A phenylalanine on a helix, flanked by glutamate and lysine side chains, marked the site that a nanobody was modelled to recognize on a DUF4259 domain-containing protein from Burkholderia. Every structure and binding outcome here came from prediction, not measurement.

Target sequence: MGAWGFEPWGNDESVSWFAKFIKSCNLTMVKDSFDNFNEADEVKYEQIRAACYILQFLAKPYIWQQDEKNGDAKKLLERGVEILGNMINPPNSKWTFLEMWDSEDGIIGSVESQIFELKKCLSEWKA

Starting nanobody: DVQLVESGGGLVQPGGSLRLSCAASESIAGFRLLAWYRQGPGEQRELVAVIFSTGRQIYADSVKGRFTISRDNAKNMVYLLMSNLRPEDTAVYYCNRSENGPWGQGTQVTVSS

Modelled complex:
């Protein structure tokens, strides 16, 4: 058995299992959420938060299989960090996420926590 | 482009403390977040701590309770106070605002008996 760590992803058997699992999943919905994001459509904010939550667990170098259907995990993570950041620090008035939540500290903290988790995932990818 | 220069690294015994500094070439007052990363020998770079413009600090589990990130907007400085250091903390430490920005040379922290 090829192994390099004690984590569930630290061996060839587990990595092969993850690859098969990801191929059996329909992850195009995740990529489509980023591709179809529009700050003028308030429904898209919560959809992006959900998609980013999925990325937090699956967008790992030893799990995610990059192809046209699933997209480039590093690019999706970068896009997620940017969108989430704009939601809590709007670059213009078209971004209405904070208005939707009456600028509640709880939602801001929740998004900040998501940003941290995505940046953690992103740091695991090589340039 | 904002230049970020790390300093304050050194050789320290287990259980010791060290304060890392990051000097920015421009004002950091408007930055959404600033972060410290580290990279051990043969390892991937990992996120250590983030401080948001709100003042909220978030830490990796491996350093929570031992490290403190802070920022001084007036001096354009970011700090990482490291306490109760362990050999596993040996790494080159980097500060950055974005994964896409240029990385500095970092500052070496070596924890050895």
């Amino acid at each position: 058995m090829g192994a390099w760590g004690f984590e569930p992803w630290g061996n060839d058997e587990s990595v092969s299992w993850f690859a098969k699992f990801i191929k059996s999943c329909n992850l195009t919905m995740v990529k489509d959420s980023f591709d179809n994001f529009n700050e003028a459509d308030e429904v898209k904010y919560e959809q992006i938060r959900a998609a980013c939550y999925i990325l937090q667990f699956l967008a790992k170098p030893y799990i995610w299989q990059q192809d046209e259907k699933n997209g480039d995990a590093k690019k999706l993570l970068e896009r997620g960090v940017e969108i989430l950041g704009n939601m809590i620090n709007p670059p213009n008035s078209k971004w209405t996420f904070l208005e939707m939540w009456d600028s509640e500290d709880g939602i801001i903290g929740s998004v900040e926590s998501q940003i941290f988790e995505l940046k953690k995932c992103l740091s695991e990818w090589k340039a | 482009d904002v230049q970020l220069v790390e300093s304050g690294g050194g050789l320290v015994q287990p259980g010791g403390s060290l304060r890392l500094s990051c000097a920015a070439s421009e004002s950091i007052a408007g930055f959404r977040l600033l972060a410290w990363y580290r990279q051990g020998p043969g390892e991937q770079r990992e996120l250590v701590a983030v401080i948001f413009s709100t003042g909220r600090q978030i830490y990796a589990d491996s350093v929570k309770g031992r490290f403190t990130i802070s920022r001084d907007n007036a001096k354009n400085m970011v700090y990482l106070l490291m306490s109760n250091l362990r050999p596993e903390d040996t790494a080159v430490y980097y500060c950055n605002r974005s994964e896409n920005g240029p990385w500095g040379q970092g500052t070496q922290v070596t924890v050895s008996s």

Numbering runs sequentially along each chain. The phenylalanine, target Phe116, met binder Leu47, Val50 and Ile58. On either side, target Glu112 paired with binder Arg56, and target Lys119 with binder Glu99. Each step made one or two swaps in the best binder so far, called the parent sequence.

## Step 1: F52S and R56E

The F52S and R56E variant was a weaker predicted binder than the parent sequence and was dropped. In CDR2, Phe52 had rested against target Glu112 and Ile115, while Arg56 added hydrogen bonds with target Gly109 and Ser113 to its salt bridge. The variant had no reliable pose. Lost packing, repulsion between glutamates or both could explain this.

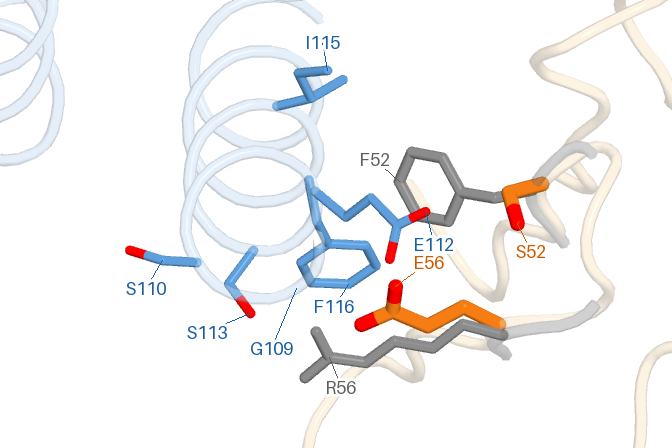
R56E and F52S are overlaid on the earlier pose near target Glu112, Ser113 and Ile115, with old side chains gray, new ones orange and target residues blue. The close-ups each come from a single predicted structure, whose polar contacts are dashed; only those that persist from model to model count as bonds in the text.

## Step 2: F52D and E99L

F52D with E99L made the nanobody bind far worse in prediction, and neither was kept. Aspartate put a charge where the ring had met target Ile115, and leucine in CDR3 could not keep the salt bridge to target Lys119. Either might explain why no convincing complex emerged.

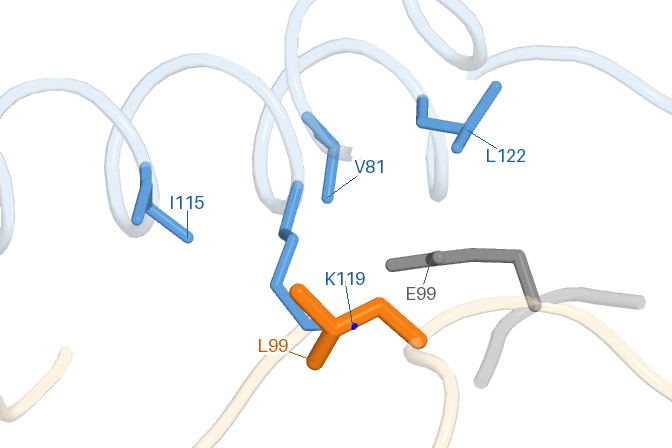
E99L is overlaid on the earlier pose beside target Lys119 and Leu122.

## Step 3: I58V

With I58V, the binder's predicted hold loosened sharply, so isoleucine stayed. This CDR2 side chain had lain against target Phe116. Valine is only one carbon smaller, yet the variant could not be placed reliably, suggesting a need for close packing against the ring.

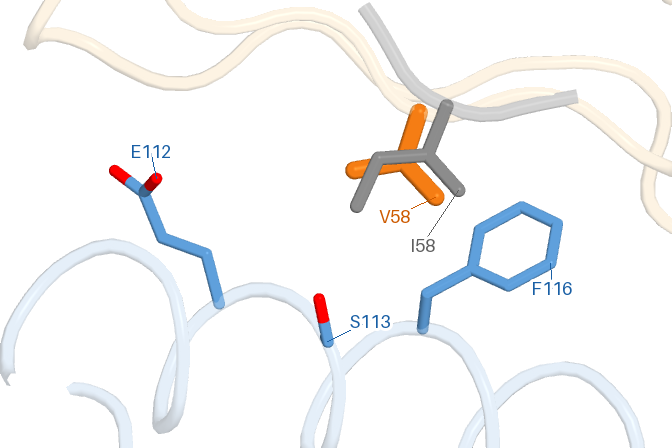
I58V is shown with target Glu112, Ser113 and Phe116.

## Step 4: V50I and T54M

The V50I and T54M variant's predicted grip was tighter than before, and it became the parent sequence. In CDR2, Ile50 kept the contact with target Phe116 and also reached Lys119. Met54 exchanged threonine's hydrogen bond to target Glu112 for packing against Ile88 and Ile108.

Binder Ile58 gained contact with target Ser113, while binder Tyr37 lost its hydrogen bond to target Lys119, and binder Arg56 lost those to Gly109 and Ser113. Added nonpolar contact plausibly outweighed these losses, though neither swap could be credited alone.

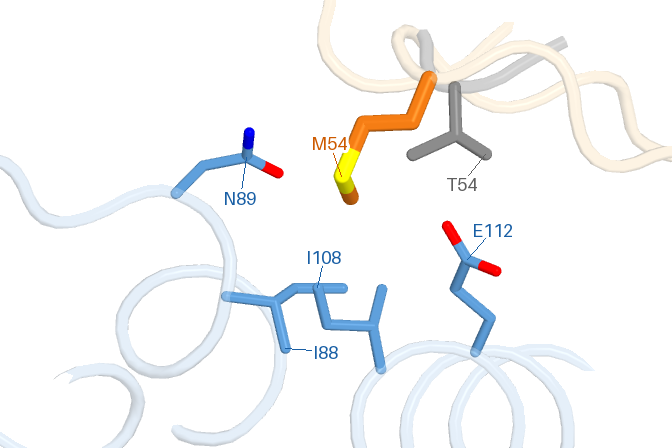
T54M is shown among target Ile88, Ile108 and Glu112.

## Step 5: I58V

Tried on the new background, I58V left the parent sequence much the better predicted binder. Ile58 had now been touching target Glu112, Ser113 and Phe116, and shortening it again gave no dependable pose. The larger residues at 50 and 54 apparently could not compensate.

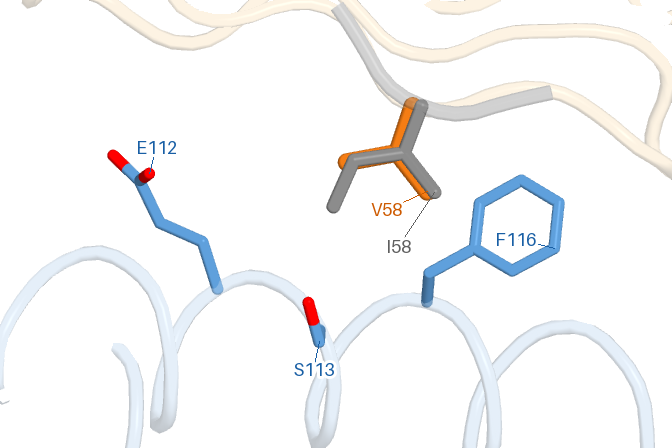
I58V appears beside target Glu112, Ser113 and Phe116.

## Step 6: S53T and R56D

The S53T and R56D variant was a far weaker predicted binder and was discarded. Ser53 in CDR2 had only grazed target Asn89, whereas Arg56 had paired with target Glu112. Charge reversal seemed the likelier cause, but the swaps were not separated and the new pose was uncertain.

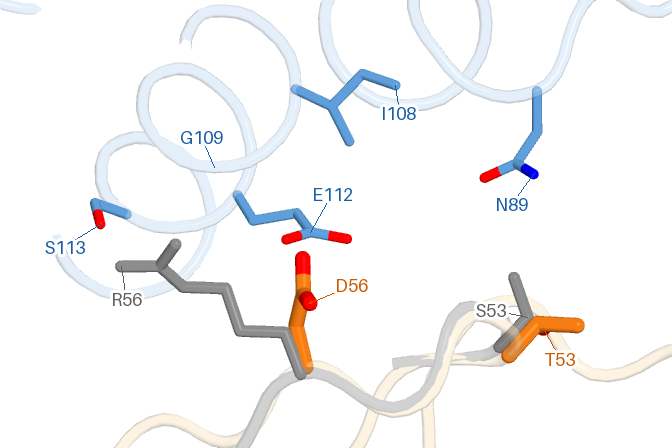
R56D and S53T are overlaid on the earlier pose near target Asn89, Gly109 and Glu112.

## Step 7: M54S and I58A

M54S with I58A made predicted binding far worse, and the parent sequence stood. Met54 had reached target Ile88 and Ile108, and Ile58 had covered part of target Phe116. Both swaps removed nonpolar bulk, and no clear pose remained. Given the valine results, alanine at 58 may have been enough.

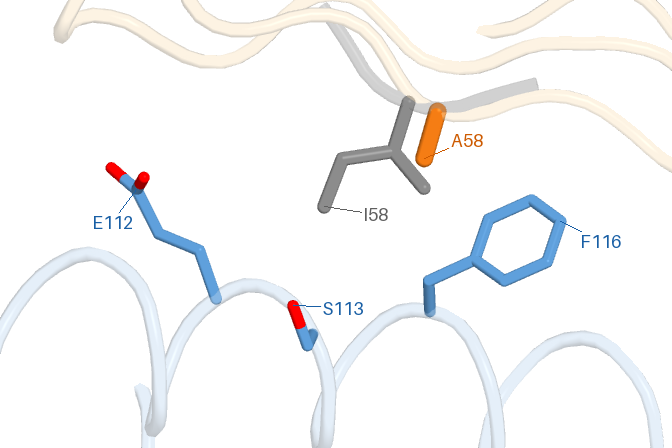
I58A is shown facing target Glu112, Ser113 and Phe116.

## Step 8: F52H and Y59F

With F52H and Y59F, the modelled hold loosened greatly, and both were set aside. Tyr59 in CDR2 had scarcely met target Phe116, while Phe52 had leaned on target Glu112 and Ile115. The more polar histidine perhaps suited that surface poorly, although no trustworthy pose was available to show it.

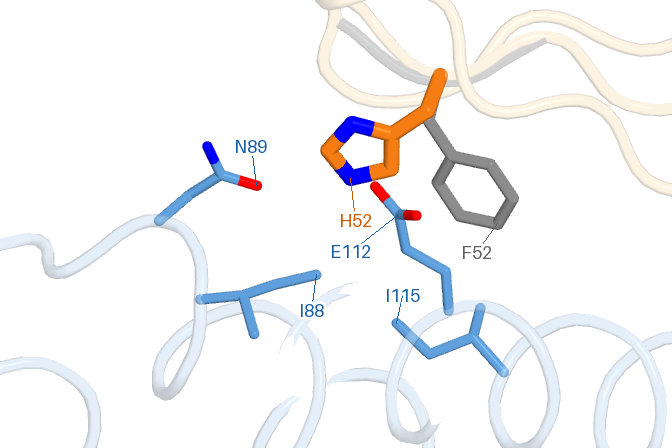
F52H is overlaid on the earlier pose near target Glu112 and Ile115.

## Step 9: R32K

The R32K variant gripped more tightly in prediction and was carried forward. In CDR1, Arg32 had packed against target Asn86 and Asn89, hydrogen bonding to the former and to the backbone of the latter. Lysine kept the Asn86 bond and the Asn89 packing, and binder Ser53 gained a hydrogen bond to Asn89. The smaller charged group may have let the neighboring loop settle.

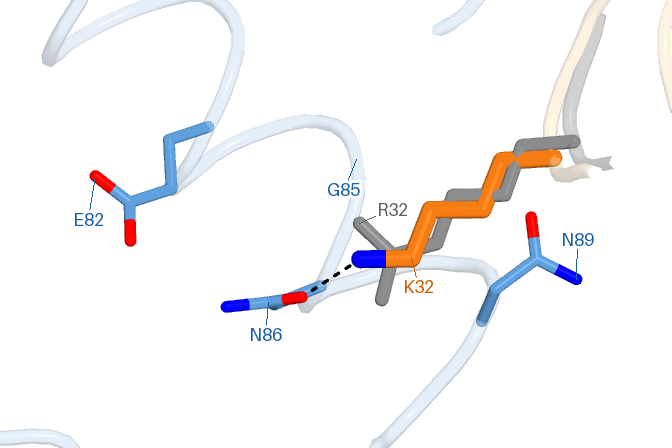
R32K is shown with target Glu82, Asn86 and Asn89.

## Step 10: L33G

L33G left the parent sequence by far the better predicted binder. Leu33 in CDR1 had lain against target Lys119, whose long hydrocarbon stem can accept nonpolar partners. Glycine removed that side chain and may have made the loop more flexible; the variant's position was unresolved.

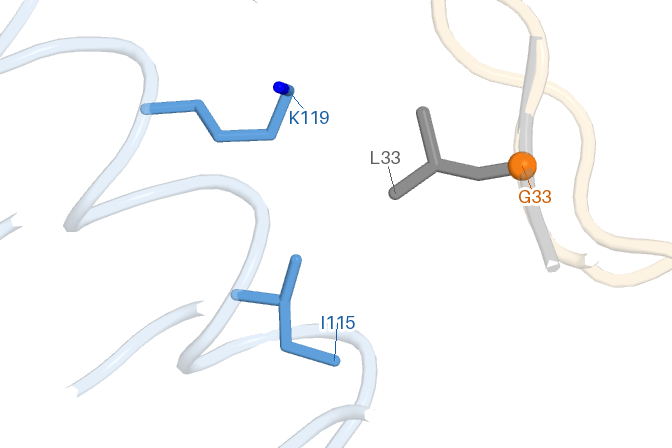
L33G is overlaid on the earlier pose beside target Ile115 and Lys119.

## Step 11: I50V and Y59V

The I50V and Y59V variant was a stronger predicted binder and became the parent sequence. The restored Val50 touched target Phe116 but no longer Lys119, and Val59, like tyrosine, only brushed Phe116. Binder Glu99 gained contact with target Ser123, while binder Arg56 lost a salt bridge and hydrogen bond it had acquired with target Asp105. These contacts did not explain the gain.

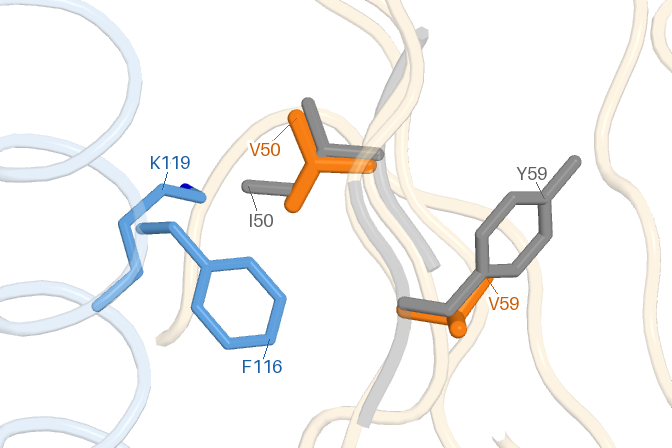
I50V and Y59V are shown with target Phe116 and Lys119.

## Step 12: L33A and N100Y

L33A with N100Y made computed binding far worse, and both were rejected. Alanine cut back the side chain that had met target Lys119, while bulky tyrosine replaced a CDR3 asparagine hydrogen bonded to target Glu78. Either could have cost the binder its defined pose.

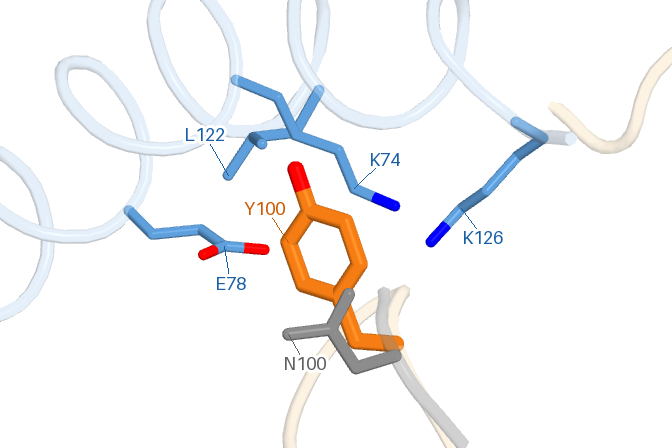
N100Y is overlaid on the earlier pose among target Lys74, Glu78 and Leu122.

## Step 13: F52L

With F52L, the predicted hold slackened greatly, so phenylalanine stayed. Leucine kept the position nonpolar, yet no reliable complex formed. This single swap suggested that the surface of target Glu112 and Ile115 favored the ring's size or flat shape.

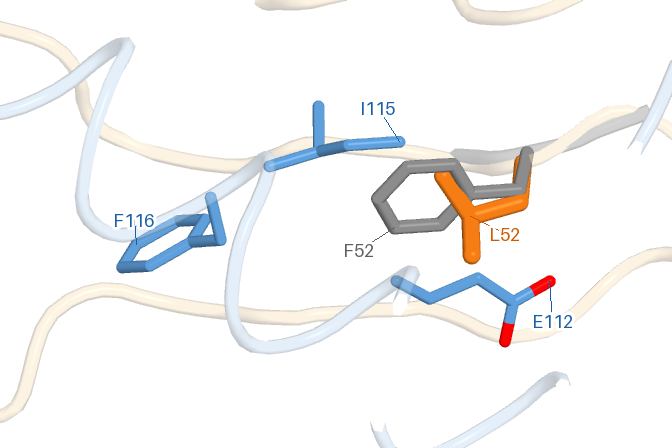
F52L is overlaid on the earlier pose near target Glu112, Ile115 and Phe116.

## Step 14: E99P

The E99P variant's modelled grip was far looser, and it was dropped. Glu99 had formed a salt bridge with target Lys119 and touched Leu122 and Ser123. Proline both removes the charge and constrains the backbone, so the uncertain pose could reflect either effect.

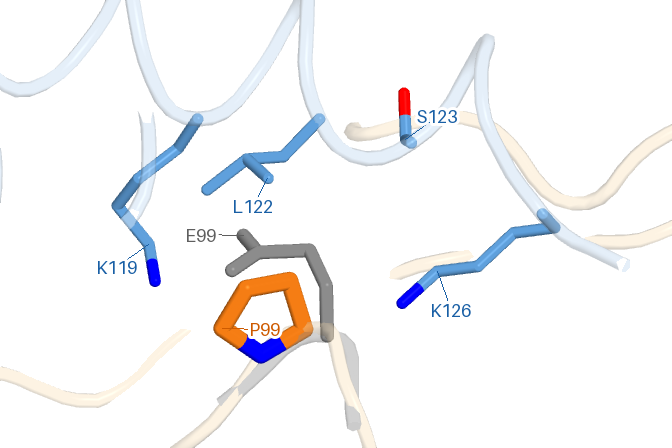
E99P is overlaid on the earlier pose beside target Lys119, Leu122 and Ser123.

## Step 15: R56T

After R56T, the parent sequence remained much the better predicted binder. Arg56 had lain against target Gly109 and paired with Glu112, whereas the variant had no settled placement. Since threonine is neutral, losing arginine's reach and charge seemed costly even without repulsion.

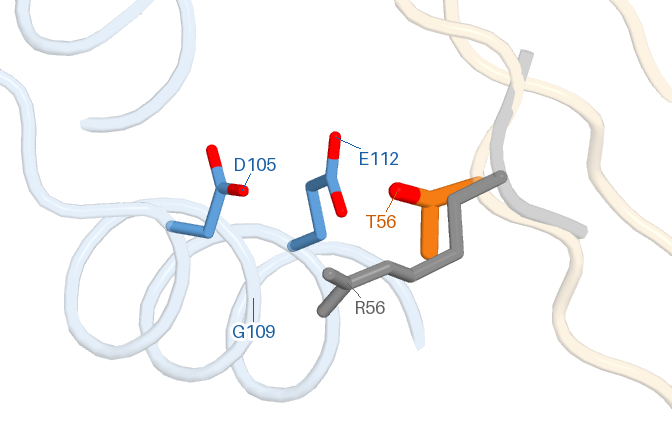
R56T is overlaid on the earlier pose near target Asp105, Gly109 and Glu112.

## Step 16: L33Q and V59L

The L33Q and V59L variant was a much weaker computed binder and was not kept. Val59 had made only glancing contact with target Phe116, so suspicion fell on the polar amide replacing leucine against target Lys119. With paired swaps and no secure pose, this remained an inference.

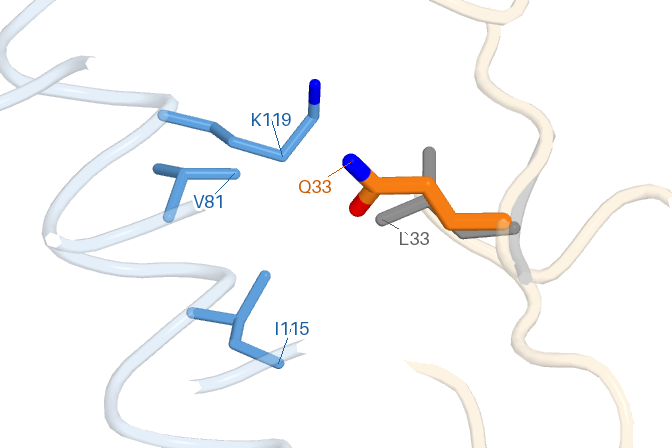
L33Q is overlaid on the earlier pose among target Val81, Ile115 and Lys119.

## Step 17: F31I and S98D

F31I with S98D made predicted binding far worse, and both were discarded. Neither residue at CDR1 position 31 touched the target steadily, and both at CDR3 position 98 merely skimmed target Lys119. However, binder Arg97 lost its backbone hydrogen bond to Lys119, and binder Glu99 its contact with target Ser123. An indirect shift of CDR3 was a possible cause.

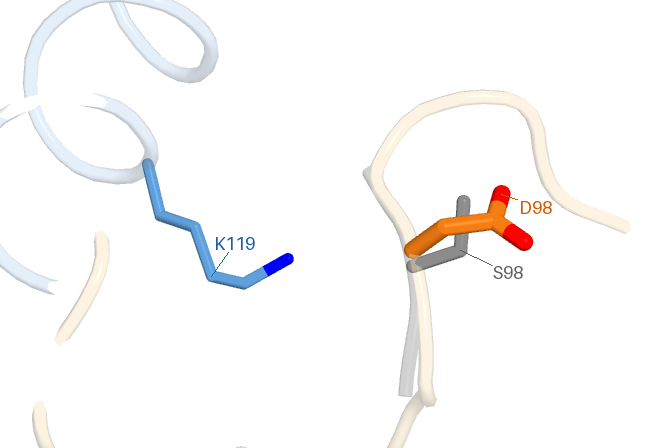
S98D is shown beside target Lys119.

## Step 18: F52Y and V59W

With F52Y and V59W, the predicted hold loosened severely, and the parent sequence stood. Tyrosine added a hydroxyl to the ring that had met target Glu112 and Ile115, while tryptophan added bulk near target Phe116. Either might have crowded the interface, but the variant could not be positioned with confidence.

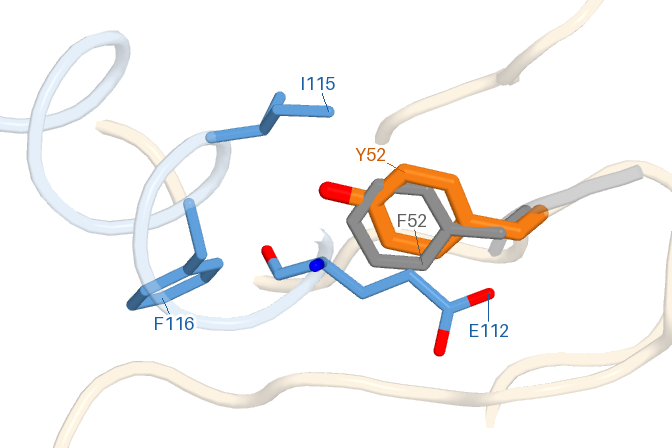
F52Y is overlaid on the earlier pose near target Glu112, Ile115 and Phe116.

## The resulting design

The best design came from step 11 and differed from the start by R32K, T54M and Y59V. It was predicted to bind far better than the starting nanobody, with moderate confidence in its modelled interface.

Final sequence: DVQLVESGGGLVQPGGSLRLSCAASESIAGFKLLAWYRQGPGEQRELVAVIFSMGRQIVADSVKGRFTISRDNAKNMVYLLMSNLRPEDTAVYYCNRSENGPWGQGTQVTVSS

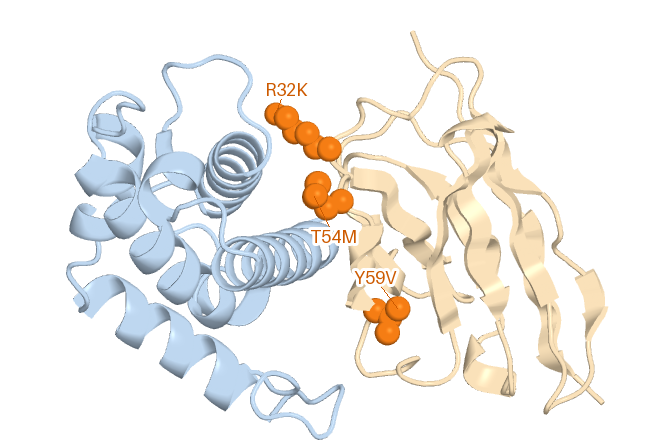
The final complex is shown with the target pale blue, the binder pale orange and the side chains changed by R32K, T54M and Y59V as orange spheres.

## What the target favored

The predictions favored close nonpolar packing along the target helix: binder Leu47, Val50 and Ile58 against Phe116, binder Phe52 against Ile115, and binder Leu33 against Lys119. Long, complementary charges flanked this patch, with binder Arg56 meeting target Glu112 and binder Glu99 meeting target Lys119. Binder Lys32, Tyr37, Gln44, Ser53, Arg97 and Asn100 supplied surrounding hydrogen bonds.

Gains came mainly around the margins, where lysine was preferred to arginine at 32. Met54 and Val59 each arrived with another swap, and neither was a main contact in the final model, so their own value remained uncertain. The predictions argued against shrinking Leu33 or Ile58, replacing Phe52 even with a similar side chain, and giving up either salt bridge.